The target is large ribosomal subunit protein bL21: MYAIVKTGGKQYKVAEGDFVKVEKIEGEPGSSVALTPILLVDGADVTTKAADLAKVSVTAEIVEAVKGPKIKILKYKNKTGYKKRQGHRQQLTVLKITGIK

The starting binder is an antibody Fv, with its heavy chain (HC) and light chain (LC) each numbered sequentially: VH: QVQLVQSGAEVKKPGASVKVSCKASGYTFTSKLMNWVRQATGQGLEWMGWILRASPLTGYAQKFQGRVTMTRNTSISTAYMELSSLRSEDTAVYYCARLAMFYSDEHDDYWGQGTTVTVSS VL: QSVLTQPPSVSAAPGQKVTISCSGSSSNIRDNGVSWYQQLPGTAPKLLIYDDDDRASGIPDRFSGSKSGTSATLGITGLQTGDEADYYCGTLEIGPELLAVFGGGTKLTVL

A model of the two together, with the target as the first chain:
């Protein structure tokens, strides 16, 4: 059994017991969060309608906060071709999926 | 500031268990993972597992599944690693560690001093 | 047989440069931050580099890290006899399990 969940504008395939790296979610390590399912698959049974998905609970616990890959930003100053590289890293959260019911 | 102080050396016979302690100070003990890493003489680092909270927030390397149990006592800021069914191959130095690779806001590691466990007949 | 592959040894003369490679996969080195460790004889490992290329506190800039695809590299310039040590790469593997993985280690000899 697995679900597709949407959080932080992105979608993730999750099964109970999985660790997933998602867009930042506020909370302390060890705290519980609920995730919004957009699809549930249980063997041959596929749940897609919003009214049916409203009855589905996907729960997770926060394990840690991590950074994503550095994003190199190339900047030009409008003289003599000067270039400057800047590092930027997205904030991410590692979750453990604790239940899909 | 951050300190990890481990229990003393142990000598065990094959088939016994060992429980190593790691007392933490200088940070909020409950907000960080504790890792355990061992190293046999002349060999590389071998990661054993992590704990944040006993159930369900532990992870063990597959090699140690079924033999290792990691626990915490938060009232005394102490982590424990218990390894059962000891063999001579388990002779190593055992470290507790807070590893920066697990955190976006950490710029350093912290390692305990190591605990030598000797398994001999 | 480590998940991350390092050369078993490297050597160079004082003042020279050396590089140490670390090869992994998409699920570890490519997708997660790489750390580098120095281990002097009889001591716990010491963090040199975290998040691919950032130096830990007090680490001089002659130590550098880089990453391309599934491969990471530690660079050491201006070699000193005190740099003679074992060096390990490490990173996360995230999926059905949350794991840390280390390379097998590289012995640096300064001749």
């Amino acid at each position: 059994m697995y679900a597709i969940v949407k959080t932080g504008g992105k979608q993730y395939k999750v099964a109970e017991g999985d660790f997933v790296k998602v867009e930042k979610i506020e909370g302390e390590p060890g705290s519980s969060v609920a995730l919004t399912p957009i699809l549930l698959v249980d063997g041959a049974d596929v749940t897609t309608k919003a009214a049916d998905l409203a009855k589905v609970s996907v729960t997770a616990e926060i394990v840690e906060a991590v950074k994503g890959p550095k994003i190199k930003i190339l900047k030009y100053k409008n003289k003599t071709g000067y270039k400057k590289r800047q590092g930027h890293r997205q904030q991410l959260t590692v979750l453990k999926i604790t239940g899909i019911k | 500031q951050v300190q990890l102080v481990q229990s003393g050396a142990e000598v065990k016979k094959p088939g016994a268990s060992v429980k190593v302690s790691c007392k933490a100070s200088g940070y909020t003990f409950t907000s960080k993972l504790m890792n355990w890493v061992r190293q046999a003489t002349g060999q590389g680092l071998e990661w054993m597992g992590w704990i944040l909270r006993a159930s369900p927030l532990t992870g063990y390397a597959q090699k140690f599944q079924g033999r290792v149990t990691m626990t915490r006592n938060t009232s005394i800021s102490t982590a424990y690693m218990e390894l059962s069914s000891l063999r001579s191959e388990d002779t190593a130095v055992y470290y507790c560690a807070r590893l920066a690779m697990f955190y976006s806001d950490e710029h350093d590691d912290y390692w305990g001093q190591g605990t030598t466990v000797t398994v001999s007949s | 047989q480590s998940v991350l592959t390092q050369p078993p040894s490297v050597s160079a003369a004082p003042g020279q440069k050396v590089t140490i490679s670390c090869s992994g996969s998409s699920s570890n080195i490519r997708d997660n931050g790489v750390s580098w460790y120095q281990q002097l004889p009889g001591t716990a490992p010491k963090l040199l580099i975290y998040d691919d290329d950032d130096r830990a506190s007090g680490i001089p800039d002659r130590f550098s890290g880089s990453k391309s695809g599934t491969s990471a590299t530690l660079g050491i310039t201006g070699l000193q006899t005190g740099d003679e040590a074992d060096y390990y790469c490490g990173t996360l593997e995230i999926g059905p399990e949350l794991l840390a993985v280390f390379g097998g280690g590289t012995k640096l000899t300064v001749l």

All structures and effects described here are model predictions, untested by experiment.

The first design carries LC P96K, in CDR-L3, which likely favors complex formation. The starting binder cannot be placed reliably on the target, whereas the variant adopts a defined pose in which the lysine forms a salt bridge with target D18. A long, positively charged side chain plausibly supplies an anchor that proline cannot. This design becomes the reference, the best so far, on which further substitutions are made.

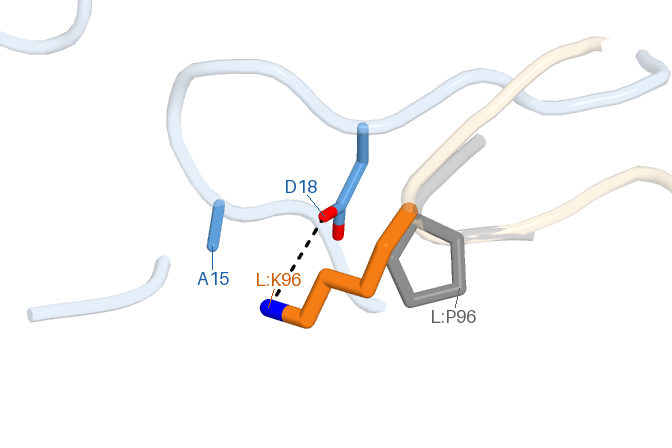
LC P96K near target A15 and D18, with the old side chain in gray, the new one in orange and target residues in blue. Throughout, dashed lines are the polar contacts of just the one model drawn; the text follows the consensus of the predictions, so the two can differ.

Applied together, LC D31Y and LC K96Y are predicted to be highly detrimental to binding. In the reference, LC D31 of CDR-L1 has a backbone hydrogen bond with target K21, and LC K96 pairs with target D18. With the tyrosines, the pose becomes uncertain. Losing the salt bridge is a reasonable explanation, but the effects of the two substitutions cannot be separated. Neither is kept.

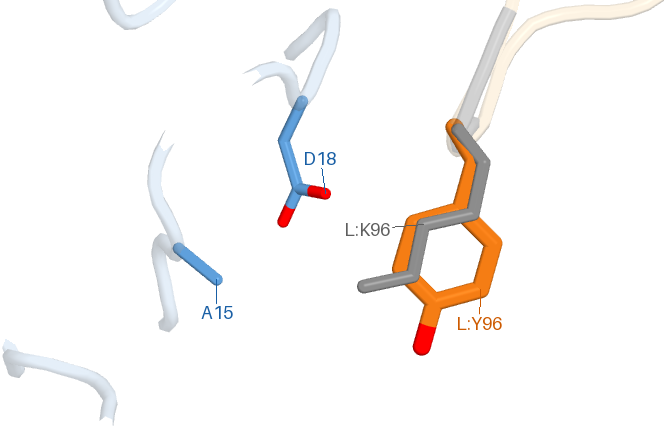
LC K96Y with target A15 and D18.

The LC N32D variant is expected to bind less tightly than the reference. This CDR-L1 asparagine hydrogen-bonds to target K21, and although aspartate might seem a natural partner for lysine, the variant has no dependable pose. Perhaps the site needs the amide's hydrogen-bond donor, or tolerates another negative charge beside LC D31 poorly. Asparagine stays.

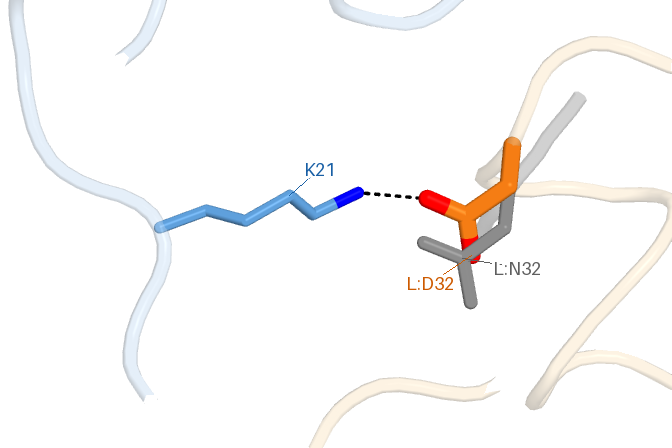
LC N32D with target K21.

For this binder, LC E97V is modelled as binding-neutral. Glutamate and valine alike only graze target F19 from this CDR-L3 position, which suggests that neither charge nor shape matters much here. The reference is unchanged.

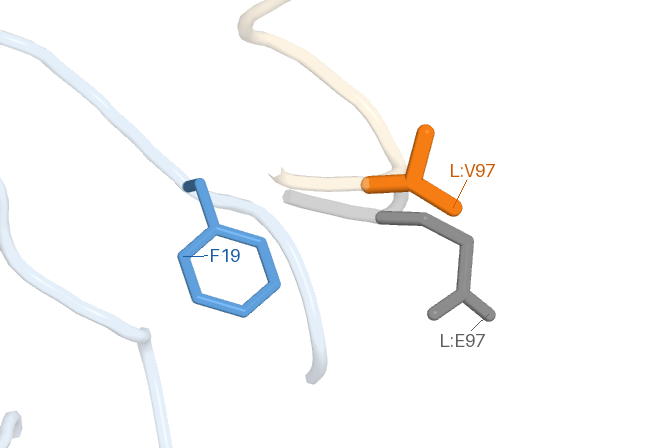
LC E97V with target F19.

Against the target, LC L98P makes for a much worse predicted binder. The CDR-L3 leucine rests against target F19, a good match of hydrophobic surfaces, and with proline no clear binding mode emerges. Proline shortens the side chain and constrains the backbone, so it may both remove this packing and distort the loop that presents LC K96. Leucine is retained.

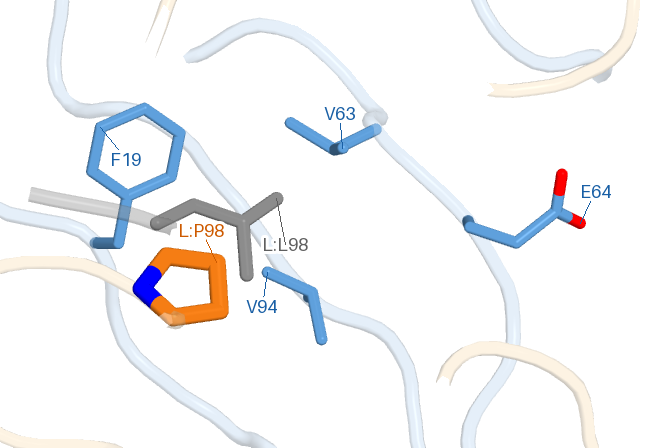
LC L98P with target F19, V63, E64 and V94.

In CDR-H2, HC L52A likely leaves complex formation unaffected. Leucine lies against target P29, while alanine makes no lasting contact. Its neighbors appear to compensate: HC R53 takes over at target P29 and moves its salt bridge from target E61 to E64, and HC S55 hydrogen-bonds to target E61. HC F102, meanwhile, loses its packing with target E64. With no net gain, the substitution is set aside.

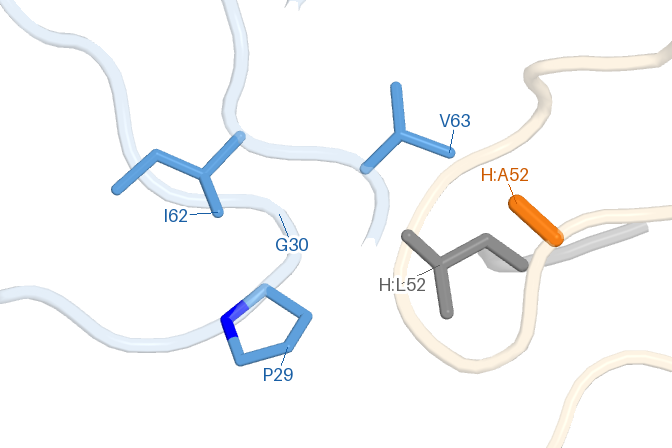
HC L52A with target P29, G30, I62 and V63.

The combination of HC H107E and LC E97R is predicted to be neutral for binding. HC position 107, in CDR-H3, has no persistent target contact with either residue. Arginine at LC position 97 merely brushes target F19, as glutamate and valine do, so this position seems to accept either charge or none. The reference stands.

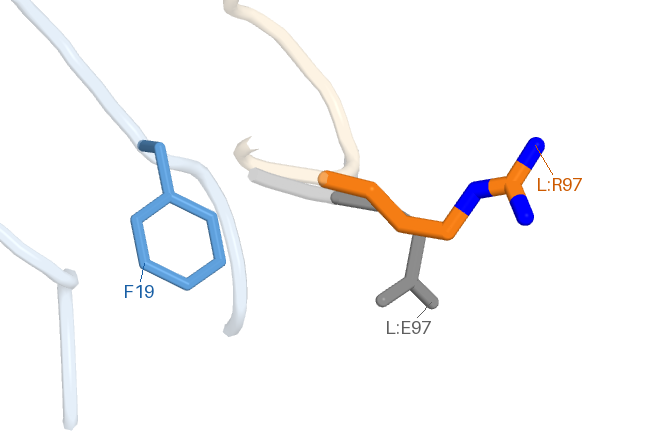
LC E97R with target F19.

The HC F102G variant, altered in CDR-H3, is computed to bind far more tightly than the reference. Phenylalanine leans on target E64, an acidic partner poorly suited to a hydrophobic ring, while glycine has no stable contact of its own. The gains lie next door: HC Y103 now packs against target K67 and shares a main-chain hydrogen bond with it. HC S104 trades its main-chain bond to target A65 and its packing on target V66 and K67 for a backbone hydrogen bond to that lysine. Less bulk and more flexibility probably let the loop settle into a better position. This design becomes the reference.

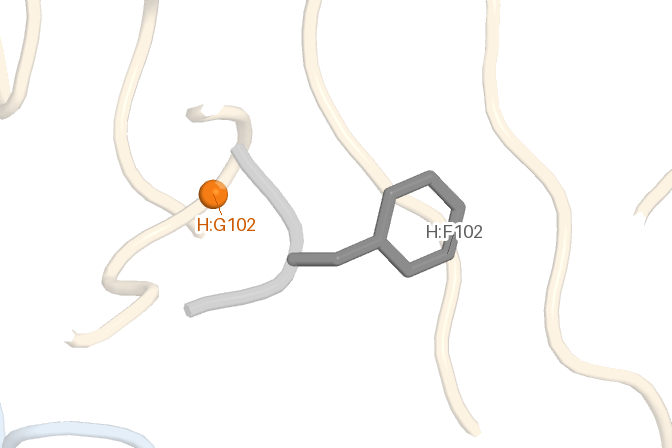
HC F102G, with the previous binder superimposed on the new pose.

In this background, HC Y103I is expected to hinder binding. Tyrosine lies against target K67 and P69 and bonds to the main chain of that lysine, whereas isoleucine meets target E64 instead. The loop's pairing shifts, with HC G102 bonding to target K67 and HC S104 returning to target A65. LC D51 also exchanges its salt bridge with target R89 for a backbone hydrogen bond. The flat ring may hold the loop in the more favorable arrangement, and tyrosine is kept.

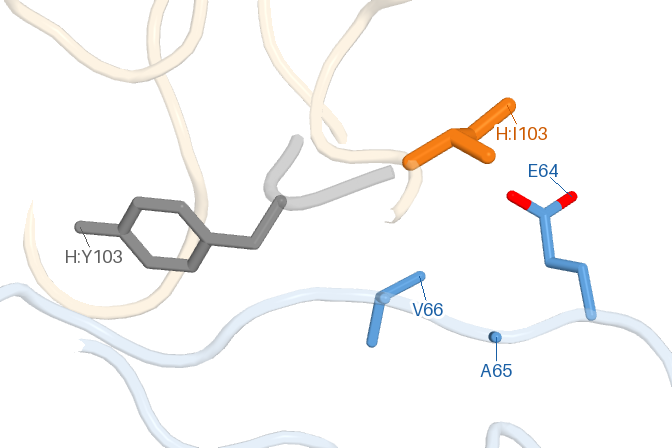
HC Y103I near target E64, A65 and V66, with the previous binder overlaid on the new pose.

Together, HC R53P and HC P56G make for a better predicted binder. In the reference CDR-H2, the arginine forms a salt bridge with target E61, while the proline touches that glutamate and has a backbone hydrogen bond with target K96. Neither replacement engages the target consistently, so the contacts do not explain the gain. A change in the loop's preferred shape is possible, though neither substitution can be credited alone. Both enter the new reference.

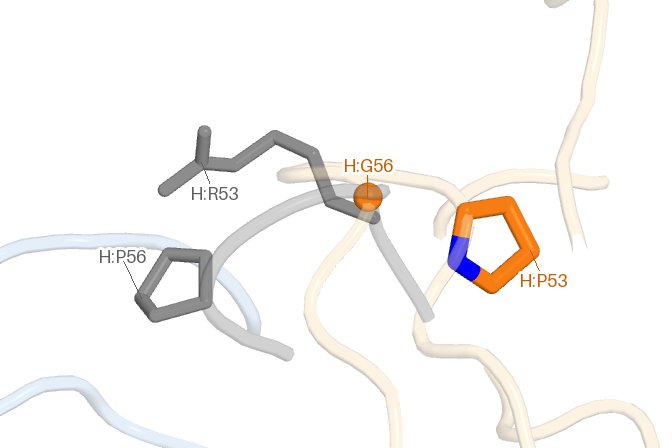
HC R53P and HC P56G, with the previous binder superimposed on the new pose.

In CDR-H3, HC D105E likely has little effect on complex formation. Both residues sit against target A65 and carry the same charge, and the extra methylene group apparently fits without adding anything useful. The reference keeps aspartate.

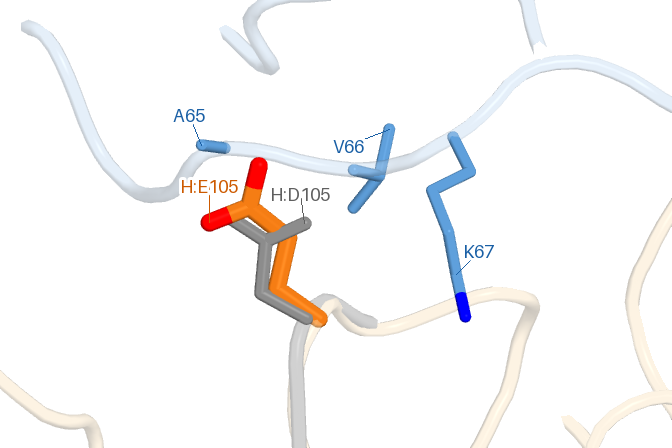
HC D105E with target A65, V66 and K67.

Applied to this binder, HC T30V and HC L57F are predicted to be jointly detrimental. In CDR-H1, valine loses threonine's faint contact with target P29. In CDR-H2, phenylalanine preserves leucine's packing against target E61 and K96 and also reaches target T98, while HC Y103 gains contact with target R89. These added contacts do not account for the decline, which could stem from either substitution. Both are dropped.

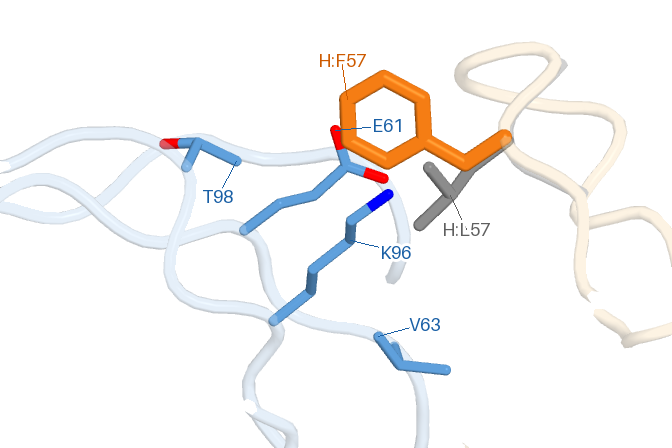
HC L57F with target E61, V63, K96 and T98.

The LC D53N variant is expected to bind about as tightly as the reference. In CDR-L2, a salt bridge with target K70 becomes a hydrogen bond to the same residue. A neutral polar partner may suffice because the loop has other aspartates nearby. The substitution is not carried forward.

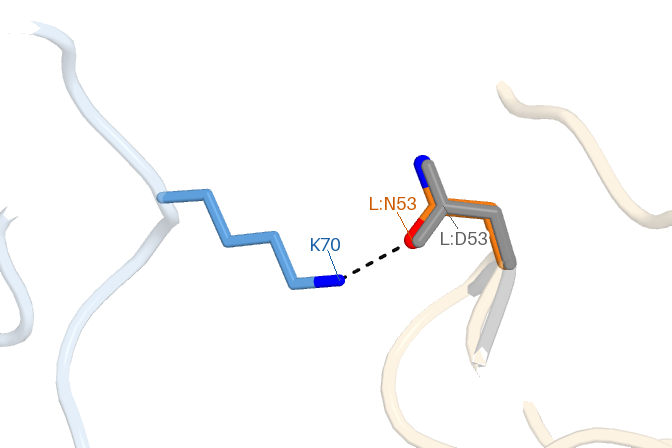
LC D53N with target K70.

For this binder, LC L99I is computed to be binding-neutral. Neither isomer maintains contact with the target from this CDR-L3 position, and moving a branch point changes little chemically. Leucine remains.

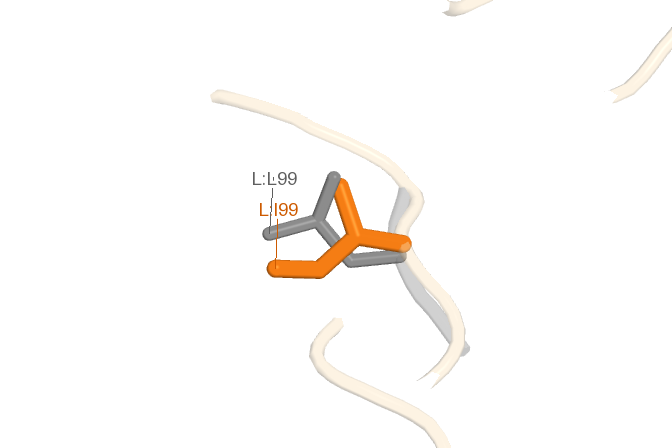
Close-up of LC L99I.

Against the target, HC A54W makes for a far worse predicted binder. The CDR-H2 alanine just skims target P29 and G30. Tryptophan presses against both, extends to target V63 and hydrogen-bonds to target E61. The contacts alone would suggest an improvement, but fitting so large a ring may strain the loop or crowd the interface. Alanine is retained.

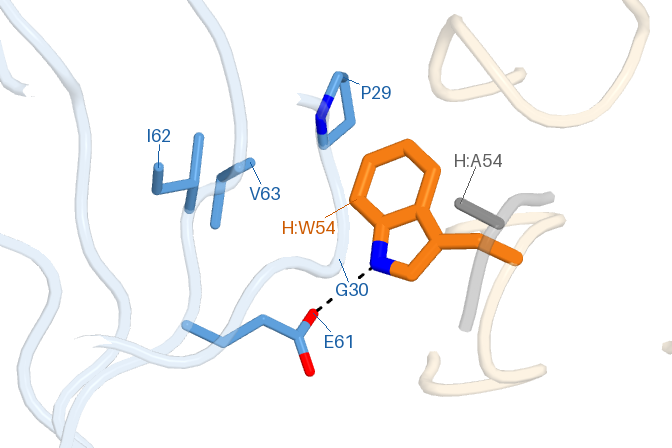
HC A54W with target P29, G30, E61, I62 and V63.

In CDR-L2, LC D51N likely leaves complex formation much as it is. Aspartate forms salt bridges with target K67 and R89 and a backbone hydrogen bond with target K70, while asparagine has only a backbone hydrogen bond with target R89. HC S104 also loses its bond to target K67. Other residues may offset these losses, since LC D53 now pairs with target R89 and HC Y103 gains packing against target G68 and R89. The reference is unchanged.

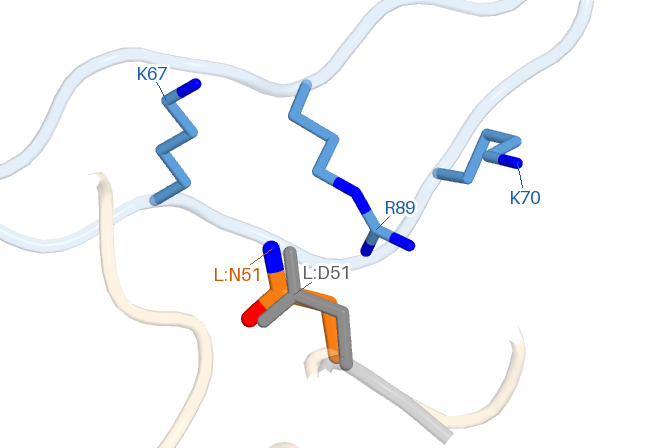
LC D51N with target K67, K70 and R89.

The best design overall combines LC P96K with HC F102G, R53P and P56G, and is predicted to bind far better than the starting binder, with a well-defined interface: VH: QVQLVQSGAEVKKPGASVKVSCKASGYTFTSKLMNWVRQATGQGLEWMGWILPASGLTGYAQKFQGRVTMTRNTSISTAYMELSSLRSEDTAVYYCARLAMGYSDEHDDYWGQGTTVTVSS VL: QSVLTQPPSVSAAPGQKVTISCSGSSSNIRDNGVSWYQQLPGTAPKLLIYDDDDRASGIPDRFSGSKSGTSATLGITGLQTGDEADYYCGTLEIGKELLAVFGGGTKLTVL

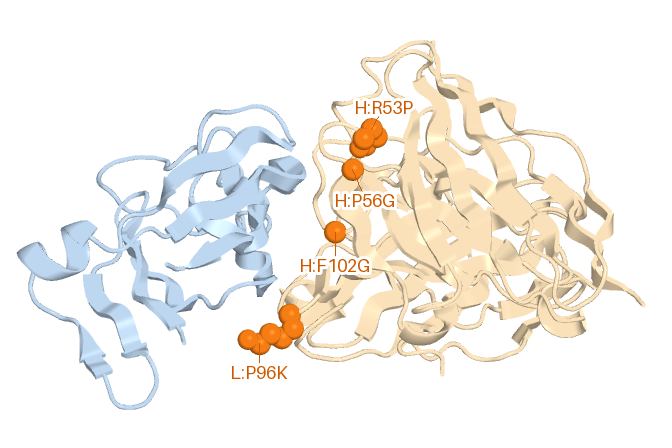
The final complex, with the target in pale blue, the binder in pale orange and side chains that differ from the start as orange spheres.

The predictions favor a light chain that complements target D18, F19 and K21. Lysine at LC position 96 supplies the opposite charge for target D18. Hydrophobic LC I94, LC L98 and HC W50 gather around target F19, whose main chain bonds to LC G95, and LC D31 and N32 hydrogen-bond with target K21. The basic target residues K67, K70 and R89 are met by acidic LC D51, D53 and D54, although either of the first two can individually become asparagine.

In the heavy chain, the predictions favor glycine at position 102 followed by aromatic Y103, which joins HC S104 in holding target K67. CDR-H2 does best with HC P53 and G56 together and a small residue at position 54. Polar HC S55 and aliphatic HC L57 meet target E61, while HC L33 covers target V63.

The substitutions tried at LC positions 97 and 99 and HC positions 52, 105 and 107 make little predicted difference. Those to avoid are LC N32D, LC L98P, HC Y103I and HC A54W, along with the pairs LC D31Y with K96Y and HC T30V with L57F. On this target, modelled binding appears to benefit more from a well-placed charge and loops that fit than from extra contact made by larger side chains.